# Mutations in a minibinder against a LytTR family protein

The target is a LytTR family DNA-binding domain-containing protein from Bacillales.

Target sequence: MTVKTEDKTLFINPEDIDYIEGAEGKVNIHFNNESFKADYTLNELEEKLKVYGFYRCHRSYIINLQKVTEMITWSKNSYSIKIDGLENTFVPLSRNRVKEIQGYFNSHTVQFTEN

Starting binder: NEEEEEEDEELARLVRLQNRYARSGSFEELVRALEEMLRQEEAAGRGNSPRARLLRAFIPYWRAELRRRRRQ

The two are predicted to dock like this:
């Protein structure tokens, strides 16, 4: 996958991307414990990465579902996501996205033919 | 509704704050900052705000994390 930044074009394997963050008018791709500003909107990246198992978990965040290790409940309606290899990083999960992300993980369980 | 959207936005702001402290290893400072923010919310009569509710959830987590790290 090719990603354009302000200064260069990067060739990135989508499976190496951890999450994407939009803040203060900037979109940052987090990859291999580094981050770089991308020349795309979150809406554009959501569409480009949908086929690779990425999910818009918050208005400002896209996560790689293949790397999710935990969903943390802070309170009744406040959640965060933990990503494999990122010990000190949390990603916010919007409450209206919880059922959809849970449904995704349920749909990836092994299914057996039943009578 | 407006309260749910406000809490989601506040969640993202507080998560970014704690990520910043955690990346620099400043866990004592993080706990202190969260506690001060809660005191400020309560003093201003905003003790039931989305920020105050989130701070009450975050503070015990980071206090426990700080204790774990001090044992290491």
């Amino acid at each position: 996958m090719t990603v354009k930044t302000e200064d260069k074009t990067l060739f990135i394997n989508p499976e190496d991307i951890d999450y994407i963050e939009g803040a203060e008018g900037k979109v940052n791709i987090h990859f291999n414990n580094e981050s770089f500003k991308a020349d795309y909107t979150l809406n554009e990246l959501e569409e480009k990465l949908k086929v690779y198992g990425f999910y818009r978990c918050h208005r400002s965040y896209i996560i790689n579902l293949q790397k999710v290790t935990e969903m943390i409940t802070w309170s009744k309606n406040s959640y965060s996501i933990k990503i494999d290899g990122l010990e000190n990083t949390f990603v916010p999960l919007s409450r209206n996205r919880v059922k959809e992300i849970q449904g995704y993980f349920n749909s990836h369980t092994v299914q057996f033919t039943e009578n | 509704n407006e309260e749910e959207e406000e809490e989601d936005e506040e969640l993202a702001r507080l998560v970014r704050l704690q990520n910043r402290y955690a990346r620099s290893g400043s866990f004592e400072e993080l706990v202190r900052a969260l506690e001060e923010m809660l005191r400020q919310e309560e003093a201003a009569g905003r003790g039931n705000s989305p920020r105050a509710r989130l701070l009450r959830a975050f503070i015990p987590y980071w206090r426990a994390e700080l204790r774990r790290r001090r044992r290491q």

All structures and outcomes described here are computed predictions, and none has been checked by experiment.

## Trial 1: E4R/Q18E/L54P

In the starting binder, Glu4 rests against target Arg95, while Gln18 grazes target Trp74 and Phe90, and Leu54 grazes target Ser78. E4R/Q18E/L54P scores far below the parent sequence. Arg4 puts a positive charge beside Arg95, and binder Ala12 loses contact with target Pro92. Charge repulsion and a helix-breaking proline in helix 3 are both plausible causes.

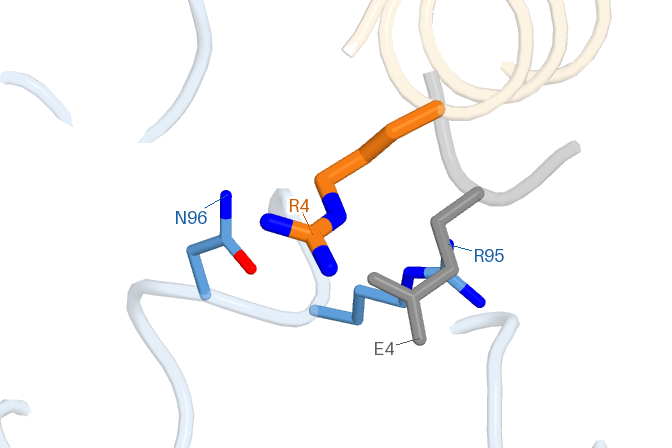
E4R near target Arg95 and Asn96, with the old side chain gray, the new one orange and target residues blue. Each close-up shows one of several predicted models, with close polar atoms joined by dashes; the text counts only contacts that most of the models share.

## Trial 2: N19V/F58V/Y61I

Binder Asn19 touches target Thr89 and hydrogen-bonds to the target's Phe90 backbone. Binder Phe58 and Tyr61 lie against target Trp74, and Tyr61 also meets Phe90. With N19V/F58V/Y61I, computed binding goes down sharply, and no reliable complex emerges. Valine has no hydrogen-bonding side chain, and losing both rings probably weakens the aromatic packing.

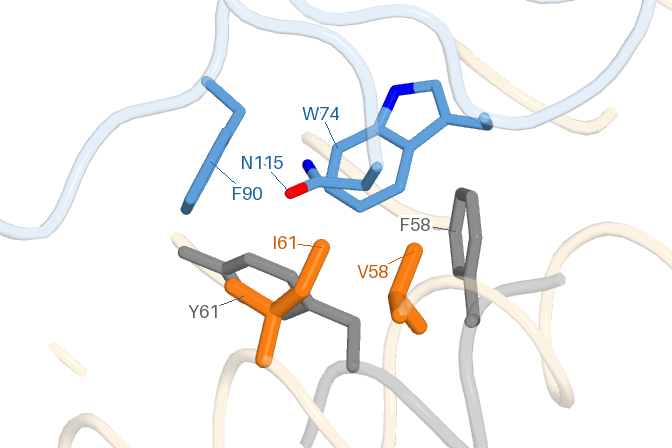
Y61I and F58V with target Trp74 and Phe90.

## Trial 3: N19Q/F58L/Y61L

N19Q/F58L/Y61L lengthens the amide facing target Phe90 and replaces the two rings on target Trp74 with leucines. The variant ranks far worse and cannot be placed on the target with confidence. Keeping an amide and hydrophobic side chains is apparently insufficient, so length and shape may matter too.

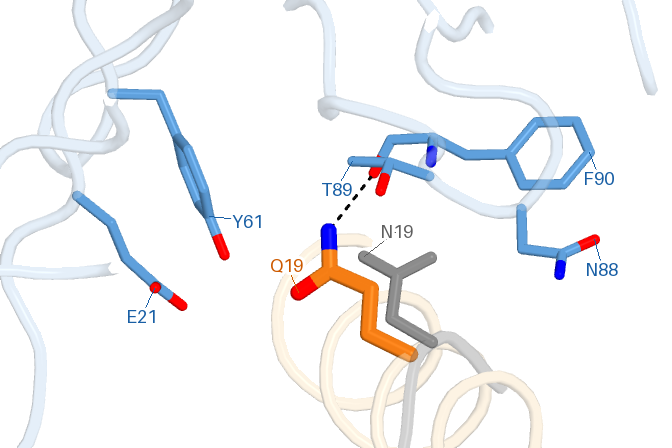
N19Q with target Asn88, Thr89 and Phe90.

## Trial 4: L11N/N19S/W62S

L11N/N19S/W62S alters binder Leu11, Asn19 and Trp62, which touch target Pro92, Thr89 and Phe90, respectively. It scores below the parent sequence. Asn11 hydrogen-bonds to target Ser78 and the Tyr79 backbone, and Ser19 keeps the Phe90 backbone bond, but Ser62 makes no lasting contact. The lost packing may outweigh the new bonds.

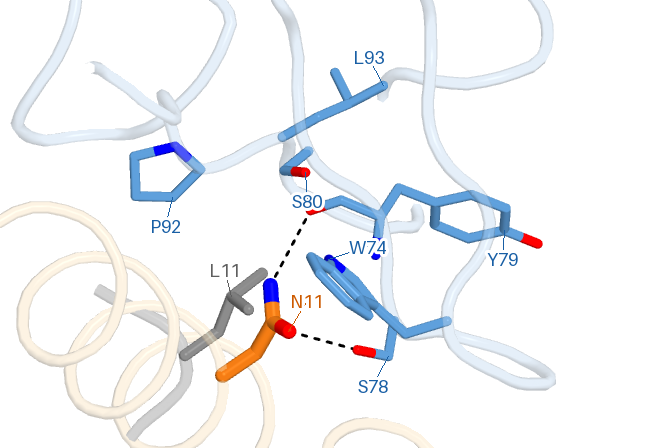
L11N with target Ser78, Tyr79 and Pro92.

## Trial 5: L11I/R16W/R69T

Binder Leu11 sits on target Pro92, Arg16 skims the surface around target Glu21, and Arg69 hydrogen-bonds to target Asn88. L11I/R16W/R69T sends computed binding far down. The model finds no dependable binding mode, so contacts cannot show whether the bulky tryptophan or the β-branched residues, which suit helices poorly, are responsible.

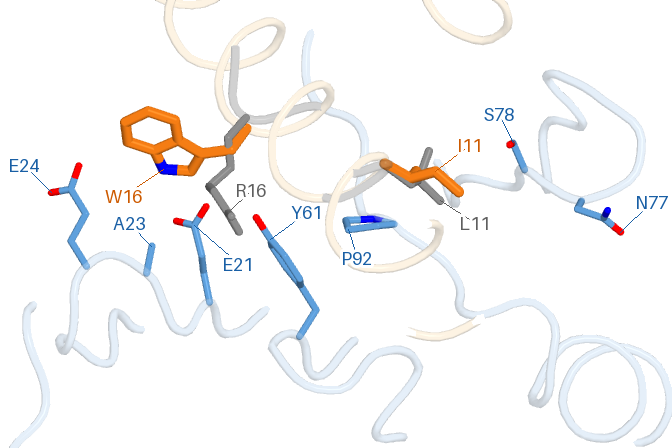
L11I and R16W with target Glu21, Ser78 and Pro92.

## Trial 6: E9D/V15L/F58W

Binder Glu9 forms a salt bridge with target Arg59, Val15 contacts target Phe90 and Pro92, and Phe58 contacts target Trp74. E9D/V15L/F58W ranks worse. All three new residues keep those partners, although the shorter Asp9 retains only the salt bridge, without the packing. The contacts do not clearly explain the decline.

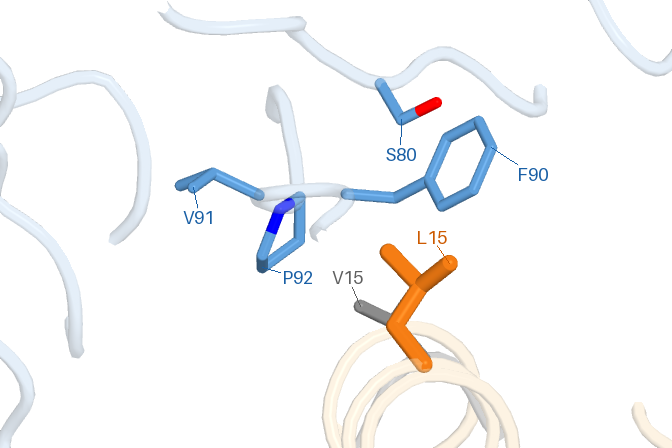
V15L with target Phe90 and Pro92.

## Trial 7: E9L/A12S/N19D

E9L/A12S/N19D changes the binder residues that meet target Arg59, Pro92 and the Thr89–Phe90 stretch, respectively. The result scores far below the parent sequence. Leu9 and Ser12 make only glancing contacts, and Asp19 disengages. Unlike asparagine, charged aspartate cannot donate a side-chain hydrogen bond, which may explain its separation from the Phe90 backbone.

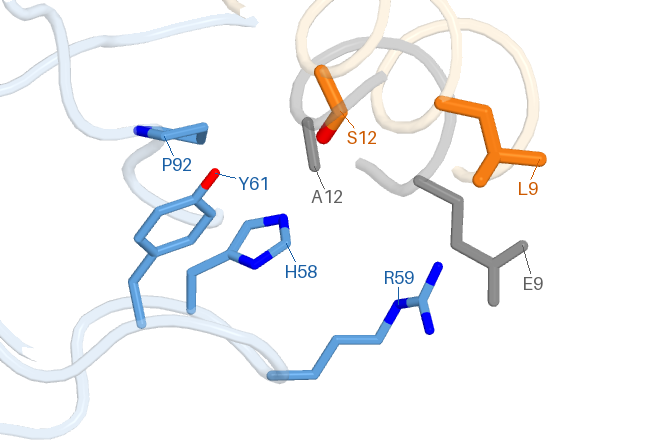
A12S and E9L with target His58, Arg59 and Pro92.

## Trial 8: E4P/D8Y/F27L

Binder Glu4 touches target Arg95, Asp8 hydrogen-bonds with target His58 and the Arg95 backbone, and Phe27 brushes target Asn88. Computed binding goes down with E4P/D8Y/F27L. Pro4 meets target Asn77, Tyr8 lies across target His58, Arg59 and Ser94, and Leu27 has no stable contact. Binder Glu7 loses its Arg95 salt bridge, suggesting that helix 1 sits differently.

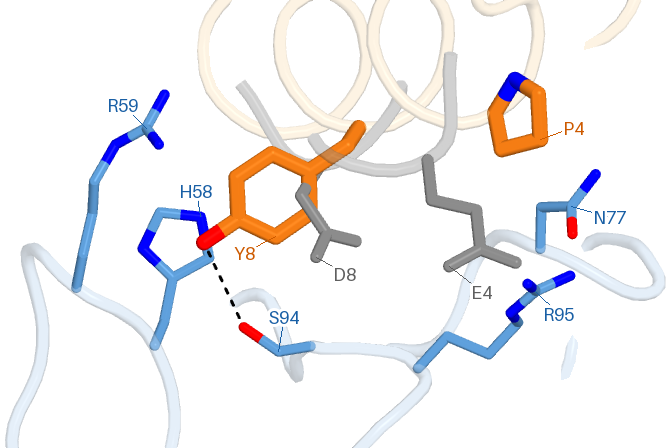
D8Y and E4P with target His58, Asn77, Ser94 and Arg95.

## Trial 9: E7S/L11A/N19D

E7S/L11A/N19D replaces the binder side chains that pair with target Arg95, cover target Pro92 and bond to the target's Phe90 backbone. It ranks far worse, and its position on the target is uncertain. Weakening three attachment points along helix 1 together is a likely cause.

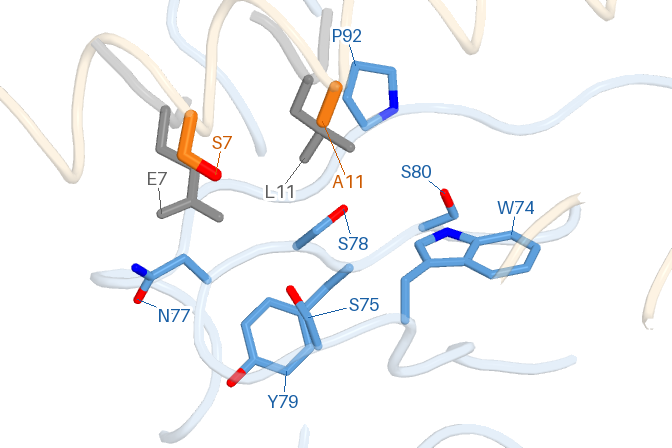
L11A and E7S with target Asn77, Ser78 and Pro92.

## Trial 10: Q18M/R53Q/A57G

Binder Gln18 grazes target Trp74 and Phe90, Ala57 rests on Trp74, and binder Arg53 has no consistent target partner. Q18M/R53Q/A57G scores far above the parent sequence and replaces it.

Met18 now presses against Trp74, Gly57 only brushes that ring, and Gln53 just reaches target Ser75. Binder Tyr61 gains contact with target Ile72. Flexible, nonpolar methionine probably suits the aromatic surface better than glutamine, and glycine may let helix 3 settle differently, but no single mutation can be credited.

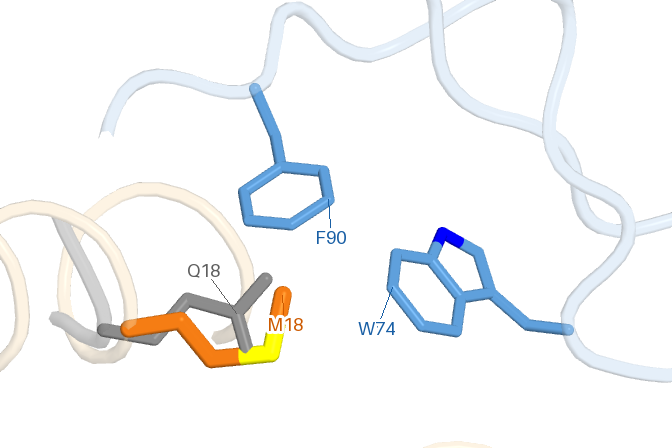
Q18M with target Trp74 and Phe90.

## Trial 11: E9D/N19T/F58R

In the new parent sequence, Glu9, Asn19 and Phe58 still engage target Arg59, Thr89–Phe90 and Trp74. E9D/N19T/F58R brings computed binding steeply down. Asp9 keeps the salt bridge, Thr19 keeps the backbone bond, and Arg58 contacts target Thr73 and Trp74. However, binder Tyr61 leaves both target rings, so disturbed aromatic packing may be the cost.

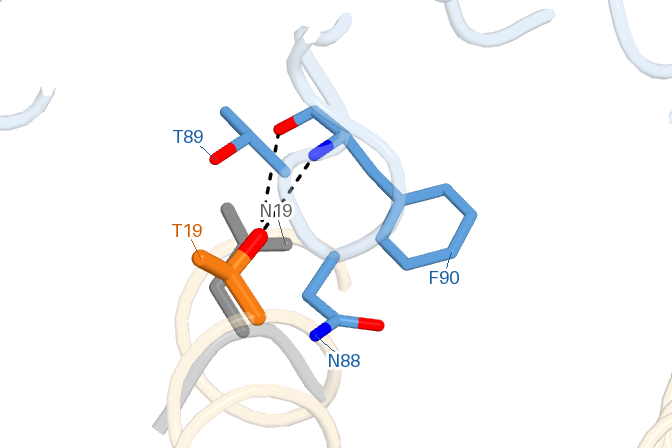
N19T with target Asn88, Thr89 and Phe90.

## Trial 12: M18V/N19V/Y61T

Binder Met18 touches target Trp74, Asn19 bonds to target Phe90, and Tyr61 spans target Ile72, Trp74 and Phe90. M18V/N19V/Y61T ranks far worse. Both valines contact Phe90, but the hydrogen bond is gone, and Thr61 reaches only Trp74. These short, branched side chains probably cover the patch less completely.

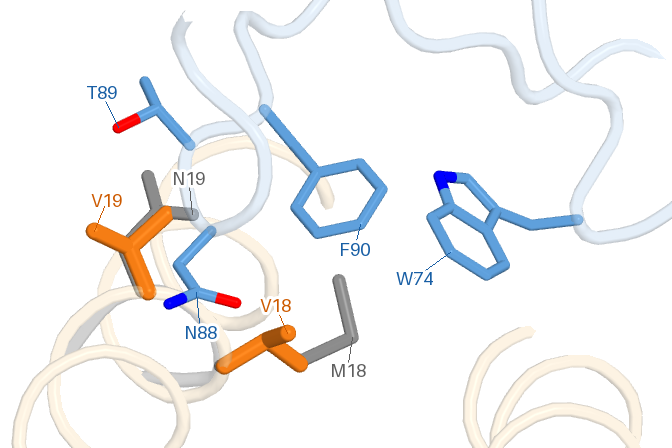
N19V and M18V with target Trp74, Thr89 and Phe90.

## Trial 13: V15Y/F58V/Y61F

V15Y/F58V/Y61F changes binder Val15, which sits on target Phe90 and Pro92, and the two binder rings against target Trp74. The variant scores far below the parent sequence. Tyr15 hydrogen-bonds to target Ser80 and the Tyr79 backbone, and Val58 retains Trp74, but Phe61 keeps only Phe90. Binder Leu11 and Met18 lose Pro92 and Trp74, respectively, perhaps because the large tyrosine displaces its neighbors.

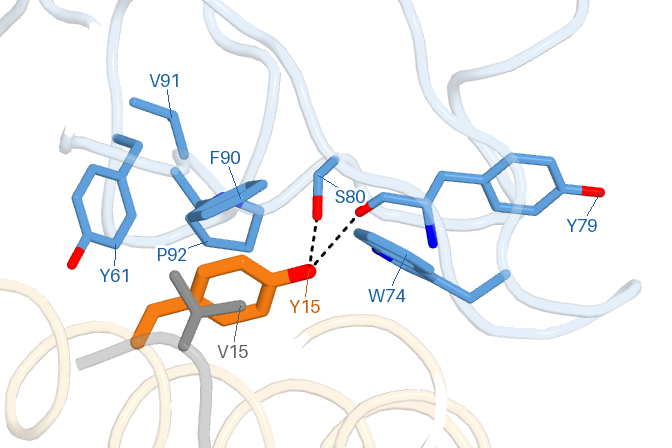
V15Y with target Tyr79, Ser80, Phe90 and Pro92.

## Trial 14: D8Y/F27Q/F58M

Binder Asp8 hydrogen-bonds with target His58 and Ser94, Phe27 skims target Asn88, and Phe58 meets target Trp74. D8Y/F27Q/F58M ranks worse. Gln27 and Met58 preserve the old contacts, while Tyr8 leans on target Ser94 and Arg95 without the Ser94 hydrogen bond. Together with trial 8, this suggests that tyrosine fits this polar site less well than aspartate.

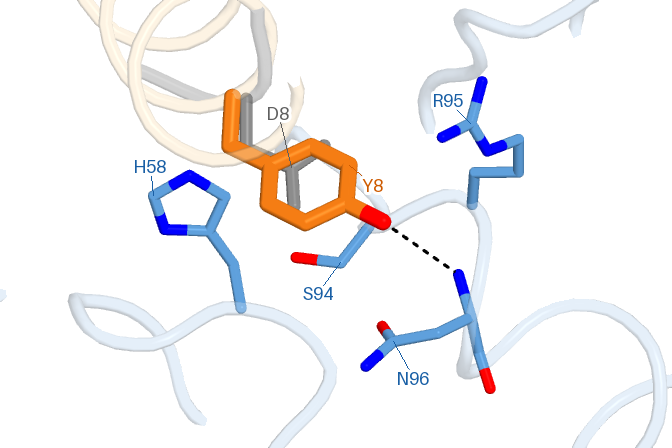
D8Y with target His58, Ser94 and Arg95.

## Trial 15: E4L/N19W/F58I

E4L/N19W/F58I replaces binder residues touching target Arg95, Thr89–Phe90 and Trp74. Computed binding goes down by a wide margin. Those contacts persist, and Trp19 also reaches the target's Glu21 and Tyr61. Binder Arg23, however, loses its hydrogen bonds to target Tyr19 and Thr89, possibly through crowding by the indole one helical turn away.

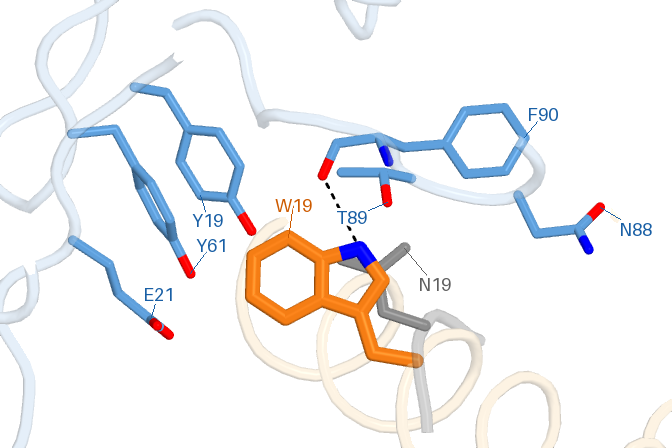
N19W with target Tyr19, Glu21, Tyr61, Thr89 and Phe90.

## Trial 16: E4R/E9R/L54V

Binder Glu4 touches target Arg95, Glu9 pairs with target Arg59, and Leu54 grazes target Ser78. E4R/E9R/L54V ranks about level with the parent sequence, which is retained. Arg4 moves to target Asn96, Arg9 sits near the like-charged Arg59, and Val54 remains marginal. The Glu9 salt bridge appears dispensable, and the tolerance of E4R here hints that L54P or Q18E drives the loss in trial 1.

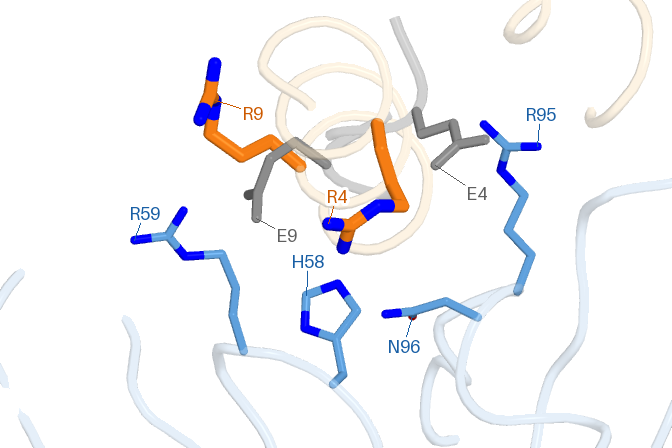
E9R and E4R with target Arg59, Arg95 and Asn96.

## Trial 17: L11N/V15S/F58M

Binder Leu11 and Val15 contact target Pro92, Val15 also meets target Phe90, and Phe58 lies on target Trp74. Computed binding goes up with L11N/V15S/F58M, and the mutations are kept.

Asn11 hydrogen-bonds to the target's Tyr79 backbone while still touching Pro92, and Ser15 makes only light contacts. Met58 holds Trp74, and binder Leu54 now settles against target Trp74 and Ser78. The added bond and closer fit may explain the gain. L11N and F58M each also occur in a lower-ranking variant, so their value may depend on the accompanying mutations.

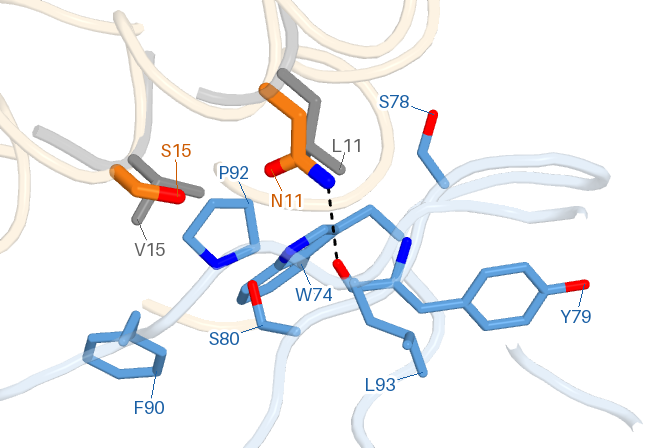
L11N and V15S with target Tyr79, Ser80, Phe90 and Pro92.

## Q18M/R53Q/A57G with L11N/V15S/F58M

The best design combines the mutations of trials 10 and 17. It ranks far better than the starting binder, and its interface is predicted with confidence.

Final binder: NEEEEEEDEENARLSRLMNRYARSGSFEELVRALEEMLRQEEAAGRGNSPRAQLLRGMIPYWRAELRRRRRQ

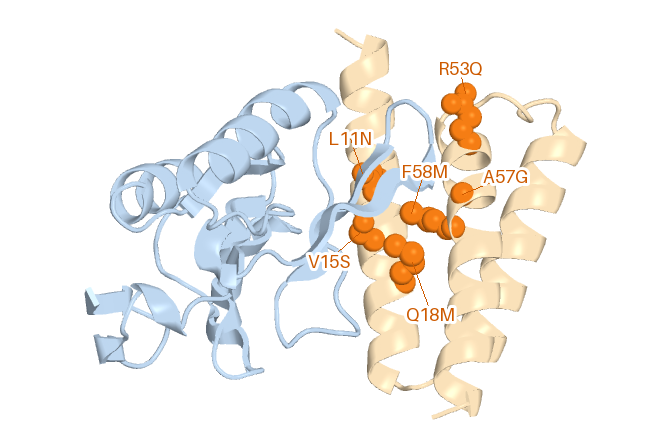
The whole final complex, with the target pale blue, the binder pale orange and side chains that differ from the start as orange spheres.

## What the predictions favor

The predictions favor a binder that covers target Trp74 and Phe90 with nonpolar side chains: methionine at binder positions 18 and 58, alongside aromatic Tyr61 and Trp62. They also favor compact hydrogen-bonding residues, with binder Asn19 at the target's Phe90 backbone, Asn11 at its Tyr79 backbone and Asp8 at its His58 and Ser94. Position 15 fares best with a small side chain, serine or valine.

At the edges, binder glutamates pair with target Arg59 and Arg95, and binder Arg68 and Arg69 pair with target Glu87. The charges at binder positions 4 and 9 appear flexible.

The predictions argue against replacing binder Asn19 or Tyr61, adding bulk at positions 8 and 15, or placing proline within helix 3. Every trial changes several residues, so these preferences are inferred from combinations. Extra contacts alone do not ensure better predicted binding, particularly when they come at the expense of packing around target Trp74 and Phe90.